# Nanobody variants against a Burkholderiales Hpt domain-containing protein

Target, an Hpt domain-containing protein from Burkholderiales: MSHTSPSEPPIDLQVLPDLTGCDDAMRDEFLADFRVTASESRDMLRQAMDAGDAAALASAAHRIKSSARYMGAMPLGQMSERLEQAGERADLDGARALLAQWHSEWQRVDGFIAGHLGLG

Starting nanobody, numbered sequentially along the chain: QVQLVESGGGLVQAGGSLRLSCAASGAKYPLGLMTWFRQAPGKEREFVAAVVDGLRTATYLPSVKGRFTISRDNAKNTVYLQMSSLKPEDTAVYYCGGADDGYTEPESKIKYWGQGTQVTVSS

Here is the predicted structure of the unmutated complex.
């Protein structure tokens, strides 16, 4: 069973302009910053899982959920919400499976932004 | 119910400074997106600045970059706009806007708006 939809782009590029009225240059600046913070969130989620710290997992998942949704990375945002809920339930076994799916989506997001910005 | 209340507006001479505050109440977590917009008489509301929880940098309208600084204090659930080197063209009603973390639609919209605070910059 597929965990992603190949036809759905990892980022809806109209979300932030519709929200803020920003132009393409402002959106692209936010996307560049989002790459960095999403990578940091990946590391925080991994560290929380390694430590068995469900509260830290929920907190880190909540933050990336928020930034992902505002940047238009809706599948990543939805997967982050599921991780947050698993952390709130202290369901670390379920969270481990969800984190693998989250990481795959993070890779899609990161590659998409790099391609969009011409960073290769 | 989330509510946003702006303060700190007023009359200032060109070259002067003001600090606007926007206090948020009723949210479980700090709002994921906090923004400032402004609207001058006879013009459309325009984006000024945004800060997003989980992002390190803020984004600014080019004409205010280097003069305005947005920041947030999550302990007080408050966002600030520090304005310096003010010009008469900065005269507007300034609005705080925000969106919470519960948004599930593919198109994000600013959900909460304050009532605005007047900034008037005289020459």

Every structure and binding outcome here comes from computation, and none is an experimental measurement.

## 1. Positions 53 and 54

The first variant changes the binder's CDR2, with D to L at position 53 and G to Y at position 54. D53 forms a salt bridge with target R63, and G54 a backbone hydrogen bond with target T37. The change helps predicted binding, and both edits are kept. Although L53 makes little contact, Y54 lies against target H62, R63 and S66, and this packing may outweigh the lost polar bonds.

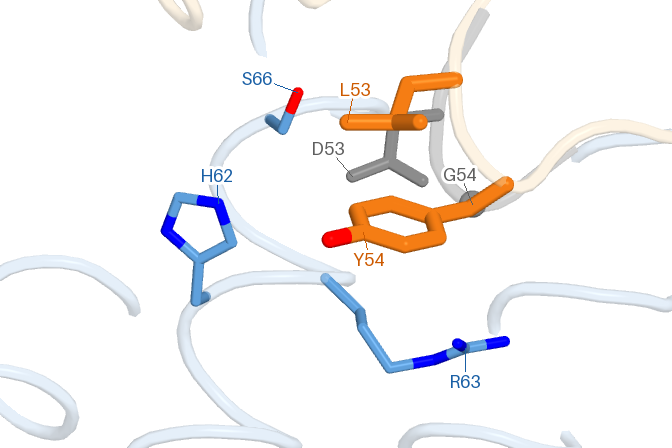
Edits at positions 53 and 54, with old side chains gray, new ones orange, and target H62, R63 and S66 blue. Only one of the repeated predictions is pictured each time, with dashes for its possible hydrogen bonds; only those that persist from model to model count as bonds in the text.

## 2. Positions 50 and 108

The edits are A to E at position 50 and S to L at position 108. A50 grazes target F30, and S108 grazes target D18 and L19. In the model, this variant looks like a step backward and is dropped. E50 hydrogen-bonds to target Y70, but L108 finds no stable partner, the binder shifts, and its L33 and F47 lose target T20. A charge near hydrophobic F30 may fit poorly.

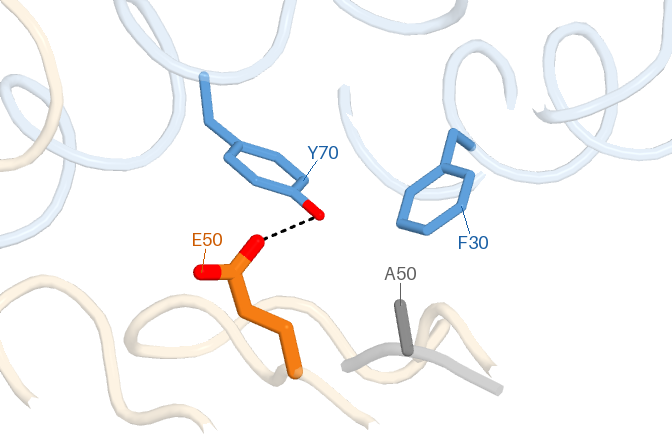
A to E at position 50, with target F30 and Y70.

## 3. Position 56

R to S at position 56 replaces a residue that rests on target T37 and makes a backbone hydrogen bond to target D33. If this edit is introduced, binding is predicted to weaken, so arginine stays. S56 adds a hydrogen bond to D33 but loses T37. Arginine's length and charge probably suit this acidic stretch of helix better.

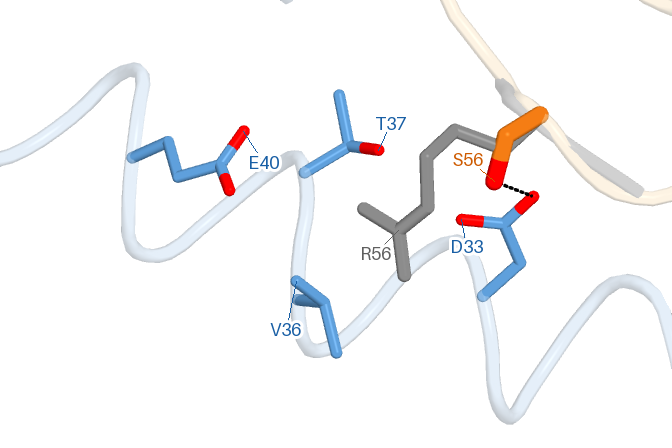
R to S at position 56, with target D33, V36, T37 and E40.

## 4. Positions 32 and 99

G to M at position 32 accompanies A to I at position 99. G32 brushes target S66 and Y70, while A99 meets Y70 through packing and a backbone hydrogen bond. The variant is expected to bind more weakly than the best design so far and is discarded. M32 packs against S66 and Y70, while I99 trades Y70 for target L19. The added bulk may fit badly, though neither edit is tested alone.

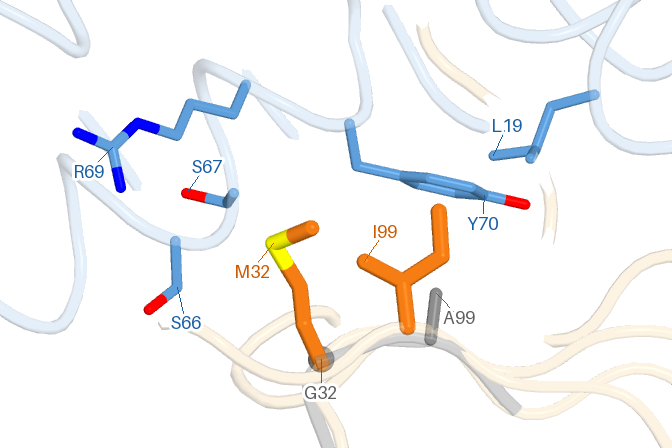
Edits at positions 32 and 99, with target L19, S66, S67, R69 and Y70.

## 5. Position 102

G to D at position 102 alters a CDR3 residue in faint contact with target R69 and Y70. The change improves computed binding and is carried forward. D102 forms salt bridges with target K65 and R69, which likely outweigh repulsion from nearby target E81.

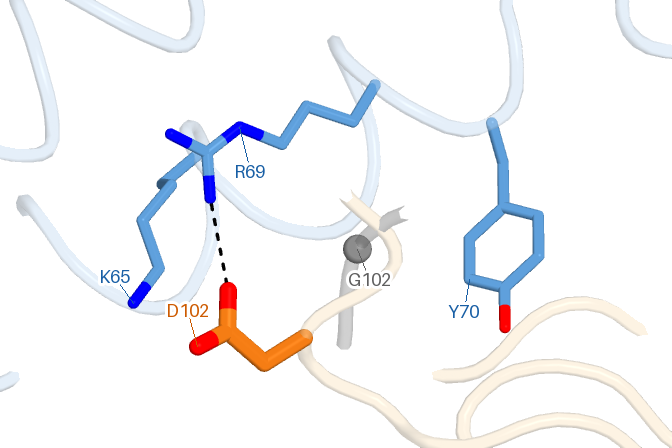
G to D at position 102, with target K65, R69 and Y70.

## 6. Positions 55 and 100

This variant combines L to I at position 55 with D to N at position 100. L55 sits among target F30, D33, F34, T37, S67 and M71, and D100 makes a backbone hydrogen bond to target Y70. The prediction looks like a large step backward, and neither edit is kept. N100 preserves that bond, but I55 loses T37, S67 and M71. Isoleucine branches closer to the backbone and may fill this pocket poorly, although the charge lost at position 100 could also matter.

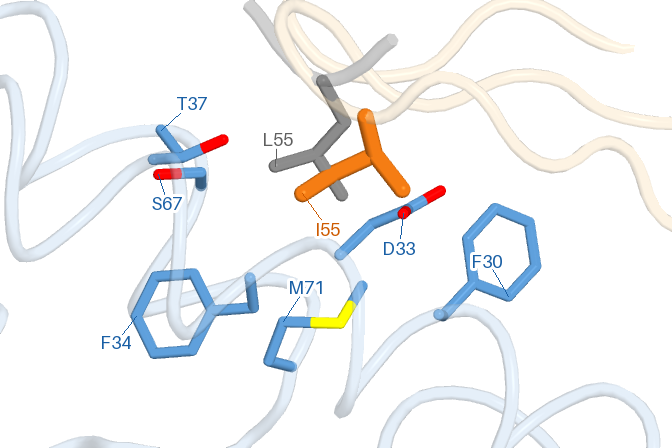
L to I at position 55, with target F30, D33, F34, T37, S67 and M71.

## 7. Positions 33 and 101

The edits are L to V at position 33 and D to E at position 101. L33 contacts target L19, T20 and Y70, while D101 hydrogen-bonds to target H62 and S66. With both introduced, binding is predicted to improve, and both are retained. V33 gives up L19. E101 bonds to H62 and S66, packs against H62 and adds a backbone hydrogen bond to Y70. Binder T35 also gains a hydrogen bond to the T20 backbone. Glutamate's reach, valine's smaller size or both may improve the fit.

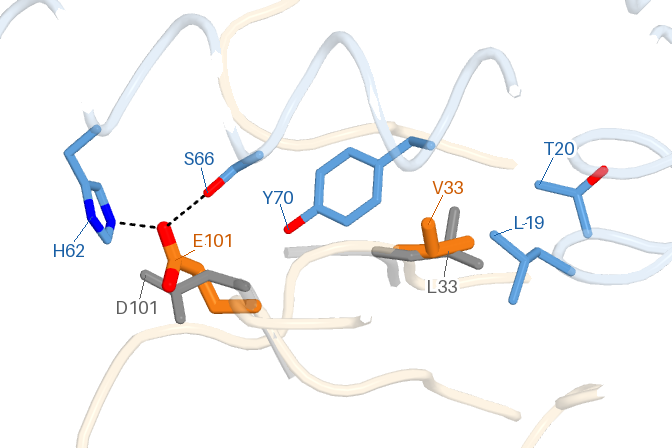
Edits at positions 33 and 101, with target L19, T20, H62, S66 and Y70.

## 8. Positions 56 and 110

R to M at position 56 comes with I to L at position 110. Here R56 contacts target D33 and T37 and forms a salt bridge with target E40, while I110 rests on target L19. Binding is expected to fall below that of the best design so far, which stands. L110 keeps L19, and M56 keeps D33 and T37. The missing salt bridge is a plausible cause, though binder E101 also loses some contacts.

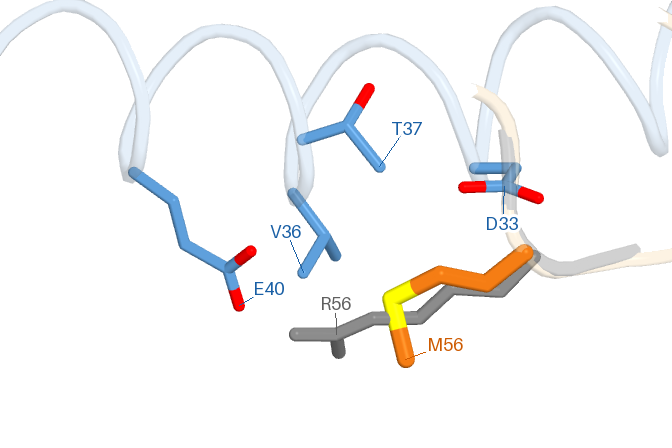
R to M at position 56, with target D33, V36, T37 and E40.

## 9. Positions 101 and 110

This variant has E to T at position 101 and I to Y at position 110. E101 bonds to target H62, S66 and Y70, and I110 touches target L19. The change greatly hurts predicted binding and is dropped. T101 only skims target R69 and Y70, and Y110 has no lasting contact. Losing both polar and hydrophobic anchors probably loosens CDR3.

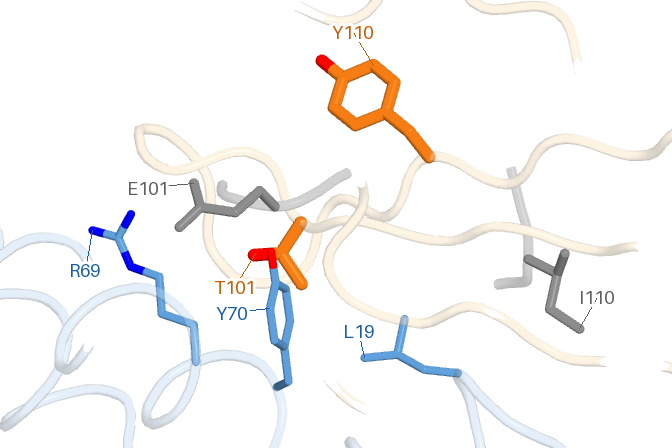
Edits at positions 101 and 110, with the old binder overlaid on the new pose beside target L19, R69 and Y70.

## 10. Positions 99 and 103

A to T at position 99 accompanies Y to V at position 103. A99 hardly reaches target L19, whereas Y103 covers target L19, R69, Y70 and M74. The modelled variant looks like an improvement and becomes the best design so far. T99 now packs against L19, and V103 retains only L19 and Y70. A closer fit around L19 may help, but the contacts do not clearly explain the gain.

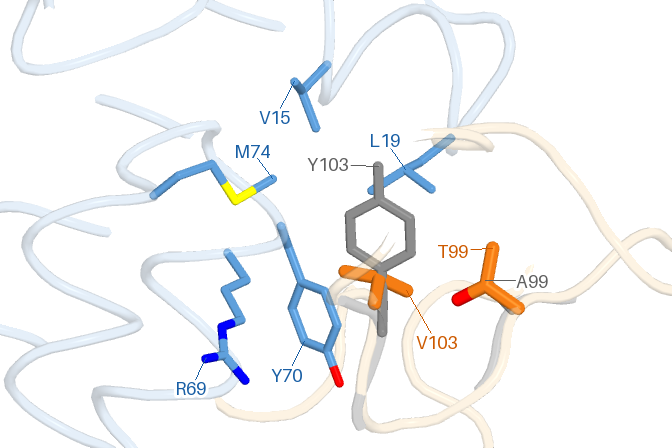
Edits at positions 99 and 103, with target V15, L19, R69, Y70 and M74.

## 11. Positions 103 and 104

The edits are V to L at position 103 and T to S at position 104. V103 contacts target L19 and Y70, and T104 grazes target R69. If both are introduced, predicted binding stays about the same, so neither is adopted. L103 exchanges L19 for R69, possibly an even trade, and S104 makes no consistent contact.

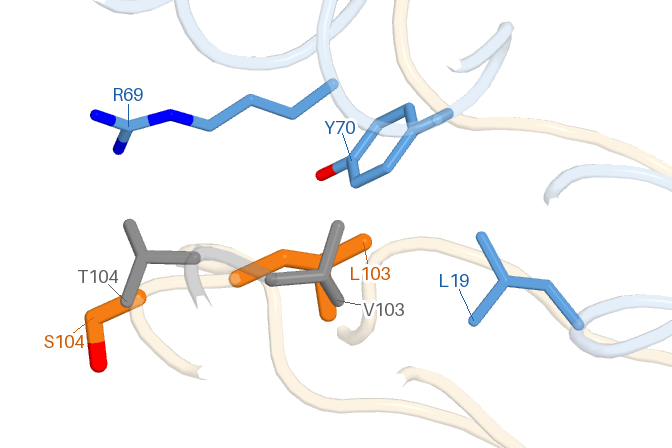
Edits at positions 103 and 104, with target L19, R69 and Y70.

## 12. Position 57

T to K at position 57 replaces a residue that holds target D33 through packing and both backbone and side-chain hydrogen bonds. Expected binding is on par with the best design so far, and threonine stays. K57 keeps the packing and backbone bond, suggesting that the hydroxyl is dispensable or that the new charge compensates.

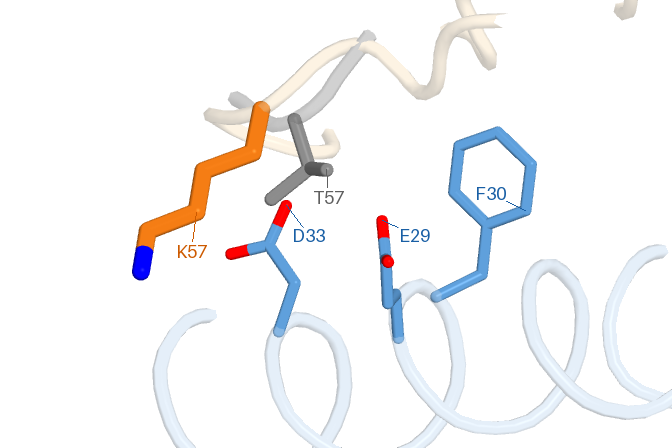
T to K at position 57, with target E29, F30 and D33.

## 13. Positions 58 and 109

A to H at position 58 comes with K to Y at position 109. A58 lightly touches target E29, as K109 does target D18 and L19. The change hurts computed binding and is discarded. Both new residues remain peripheral and small contacts appear elsewhere, leaving the decline unexplained.

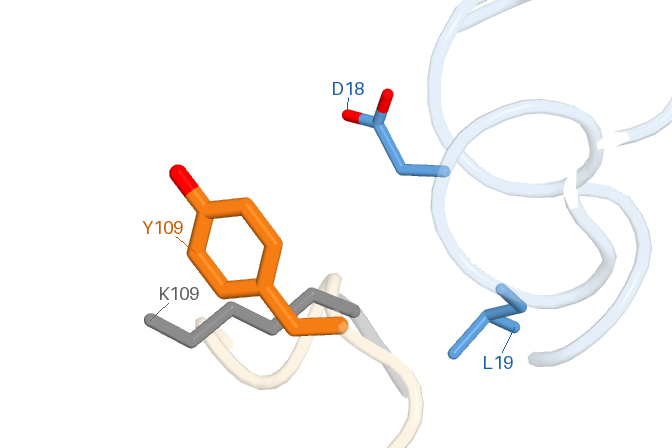
K to Y at position 109, with target D18 and L19.

## 14. Position 52

V to A at position 52 shortens a side chain lying against target F30 and Y70. This variant looks like a setback in the prediction, so valine stays. A52 loses F30, binder V33 loses target L19, and binder T35 loses target T20. Valine probably fills space that helps seat the neighboring residues.

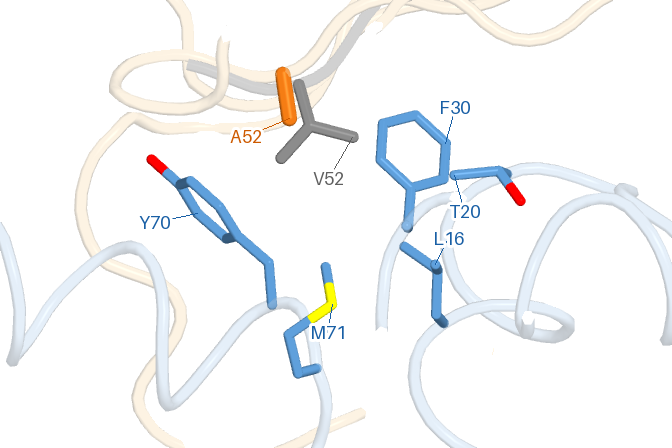
V to A at position 52, with target L16, T20, F30, Y70 and M71.

## 15. Positions 32 and 101

The edits are G to P at position 32 and E to H at position 101. G32 brushes target Y70, and E101 hydrogen-bonds to target H62 and Y70. With these introduced, binding is predicted to weaken sharply, and neither is kept. P32 packs against Y70, but H101 has no stable contact and binder D102 loses its salt bridge to target R69. Disruption of this polar patch is a likely cause, though proline may also distort CDR1.

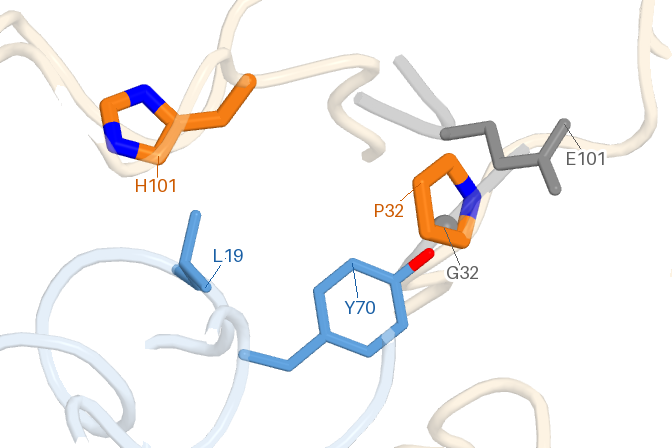
Edits at positions 32 and 101, with the old binder overlaid on the new pose beside target L19 and Y70.

## 16. Positions 54 and 57

Y to K at position 54 accompanies T to N at position 57. Y54 lies on target H62, R63 and S66 and hydrogen-bonds to H62, while T57 holds target D33. The variant is expected to bind more weakly than the best design so far and is dropped. K54 loses the ring's contacts and puts positive charge near R63, which probably costs more than the side-chain bond to D33 that N57 lacks.

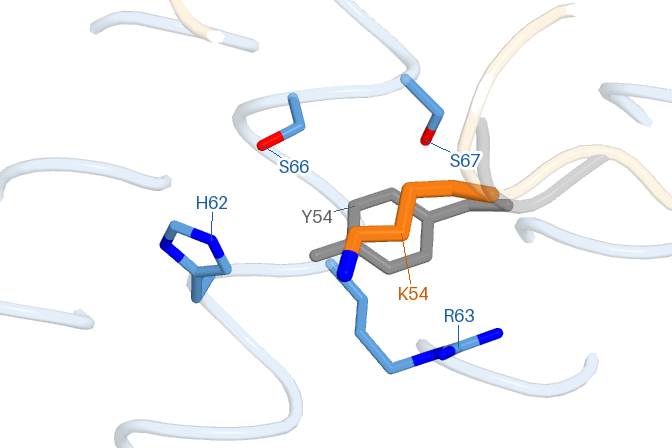
Y to K at position 54, with target H62, R63, S66 and S67.

## 17. Positions 52 and 99

This variant combines V to I at position 52 with T to P at position 99. V52 contacts target F30 and Y70, and T99 contacts target L19. The change severely hurts predicted binding and is rejected. I52 adds target L16 and M71, and P99 keeps L19, but binder E101 loses its bonds to target H62 and Y70. Proline may reshape CDR3, or isoleucine may crowd the interface.

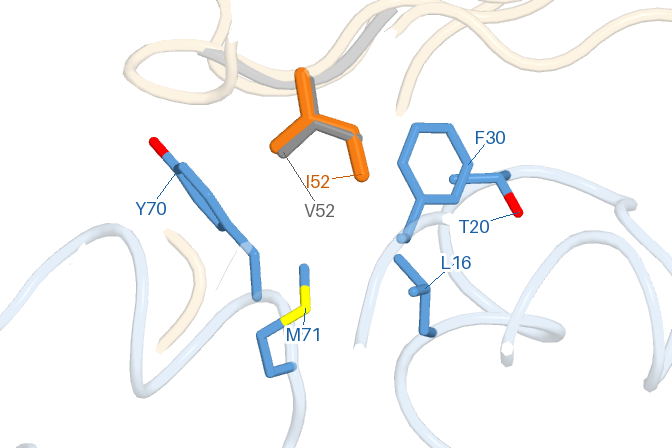
V to I at position 52, with target L16, T20, F30, Y70 and M71.

## The best design and what the target favors

Variant 10, which also carries the edits from variants 1, 5 and 7, is the overall best. Its interface is confidently modelled, and it is predicted to bind far better than the starting nanobody.

Final sequence: QVQLVESGGGLVQAGGSLRLSCAASGAKYPLGVMTWFRQAPGKEREFVAAVVLYLRTATYLPSVKGRFTISRDNAKNTVYLQMSSLKPEDTAVYYCGGTDEDVTEPESKIKYWGQGTQVTVSS

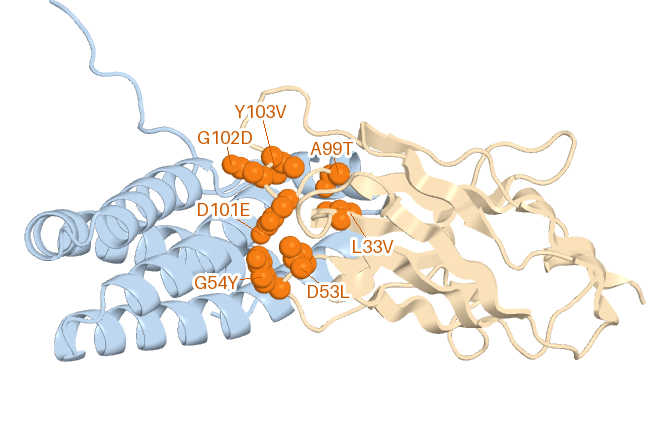
The final complex, with the target pale blue, the binder pale orange and side chains that differ from the start as orange spheres.

In CDR2, the predictions favor V52 against target F30 and Y70, aromatic Y54 over target H62 and R63, L55 in the pocket around target F34, and positively charged R56 near target D33 and E40. Binder position 57 tolerates lysine.

In CDR3, they favor acidic side chains, with E101 reaching target H62 and D102 pairing with target R69. Modestly sized V33, T99, V103 and I110 of the binder surround target L19, while framework F47 covers target T20 to C22 and M26.

The predictions argue against shrinking binder positions 52 or 56. Paired edits, which are less conclusive, also discourage glutamate at 50, lysine at 54, isoleucine at 55, methionine at 56, threonine or histidine at 101, tyrosine at 110, and proline or bulky residues at 32 and 99.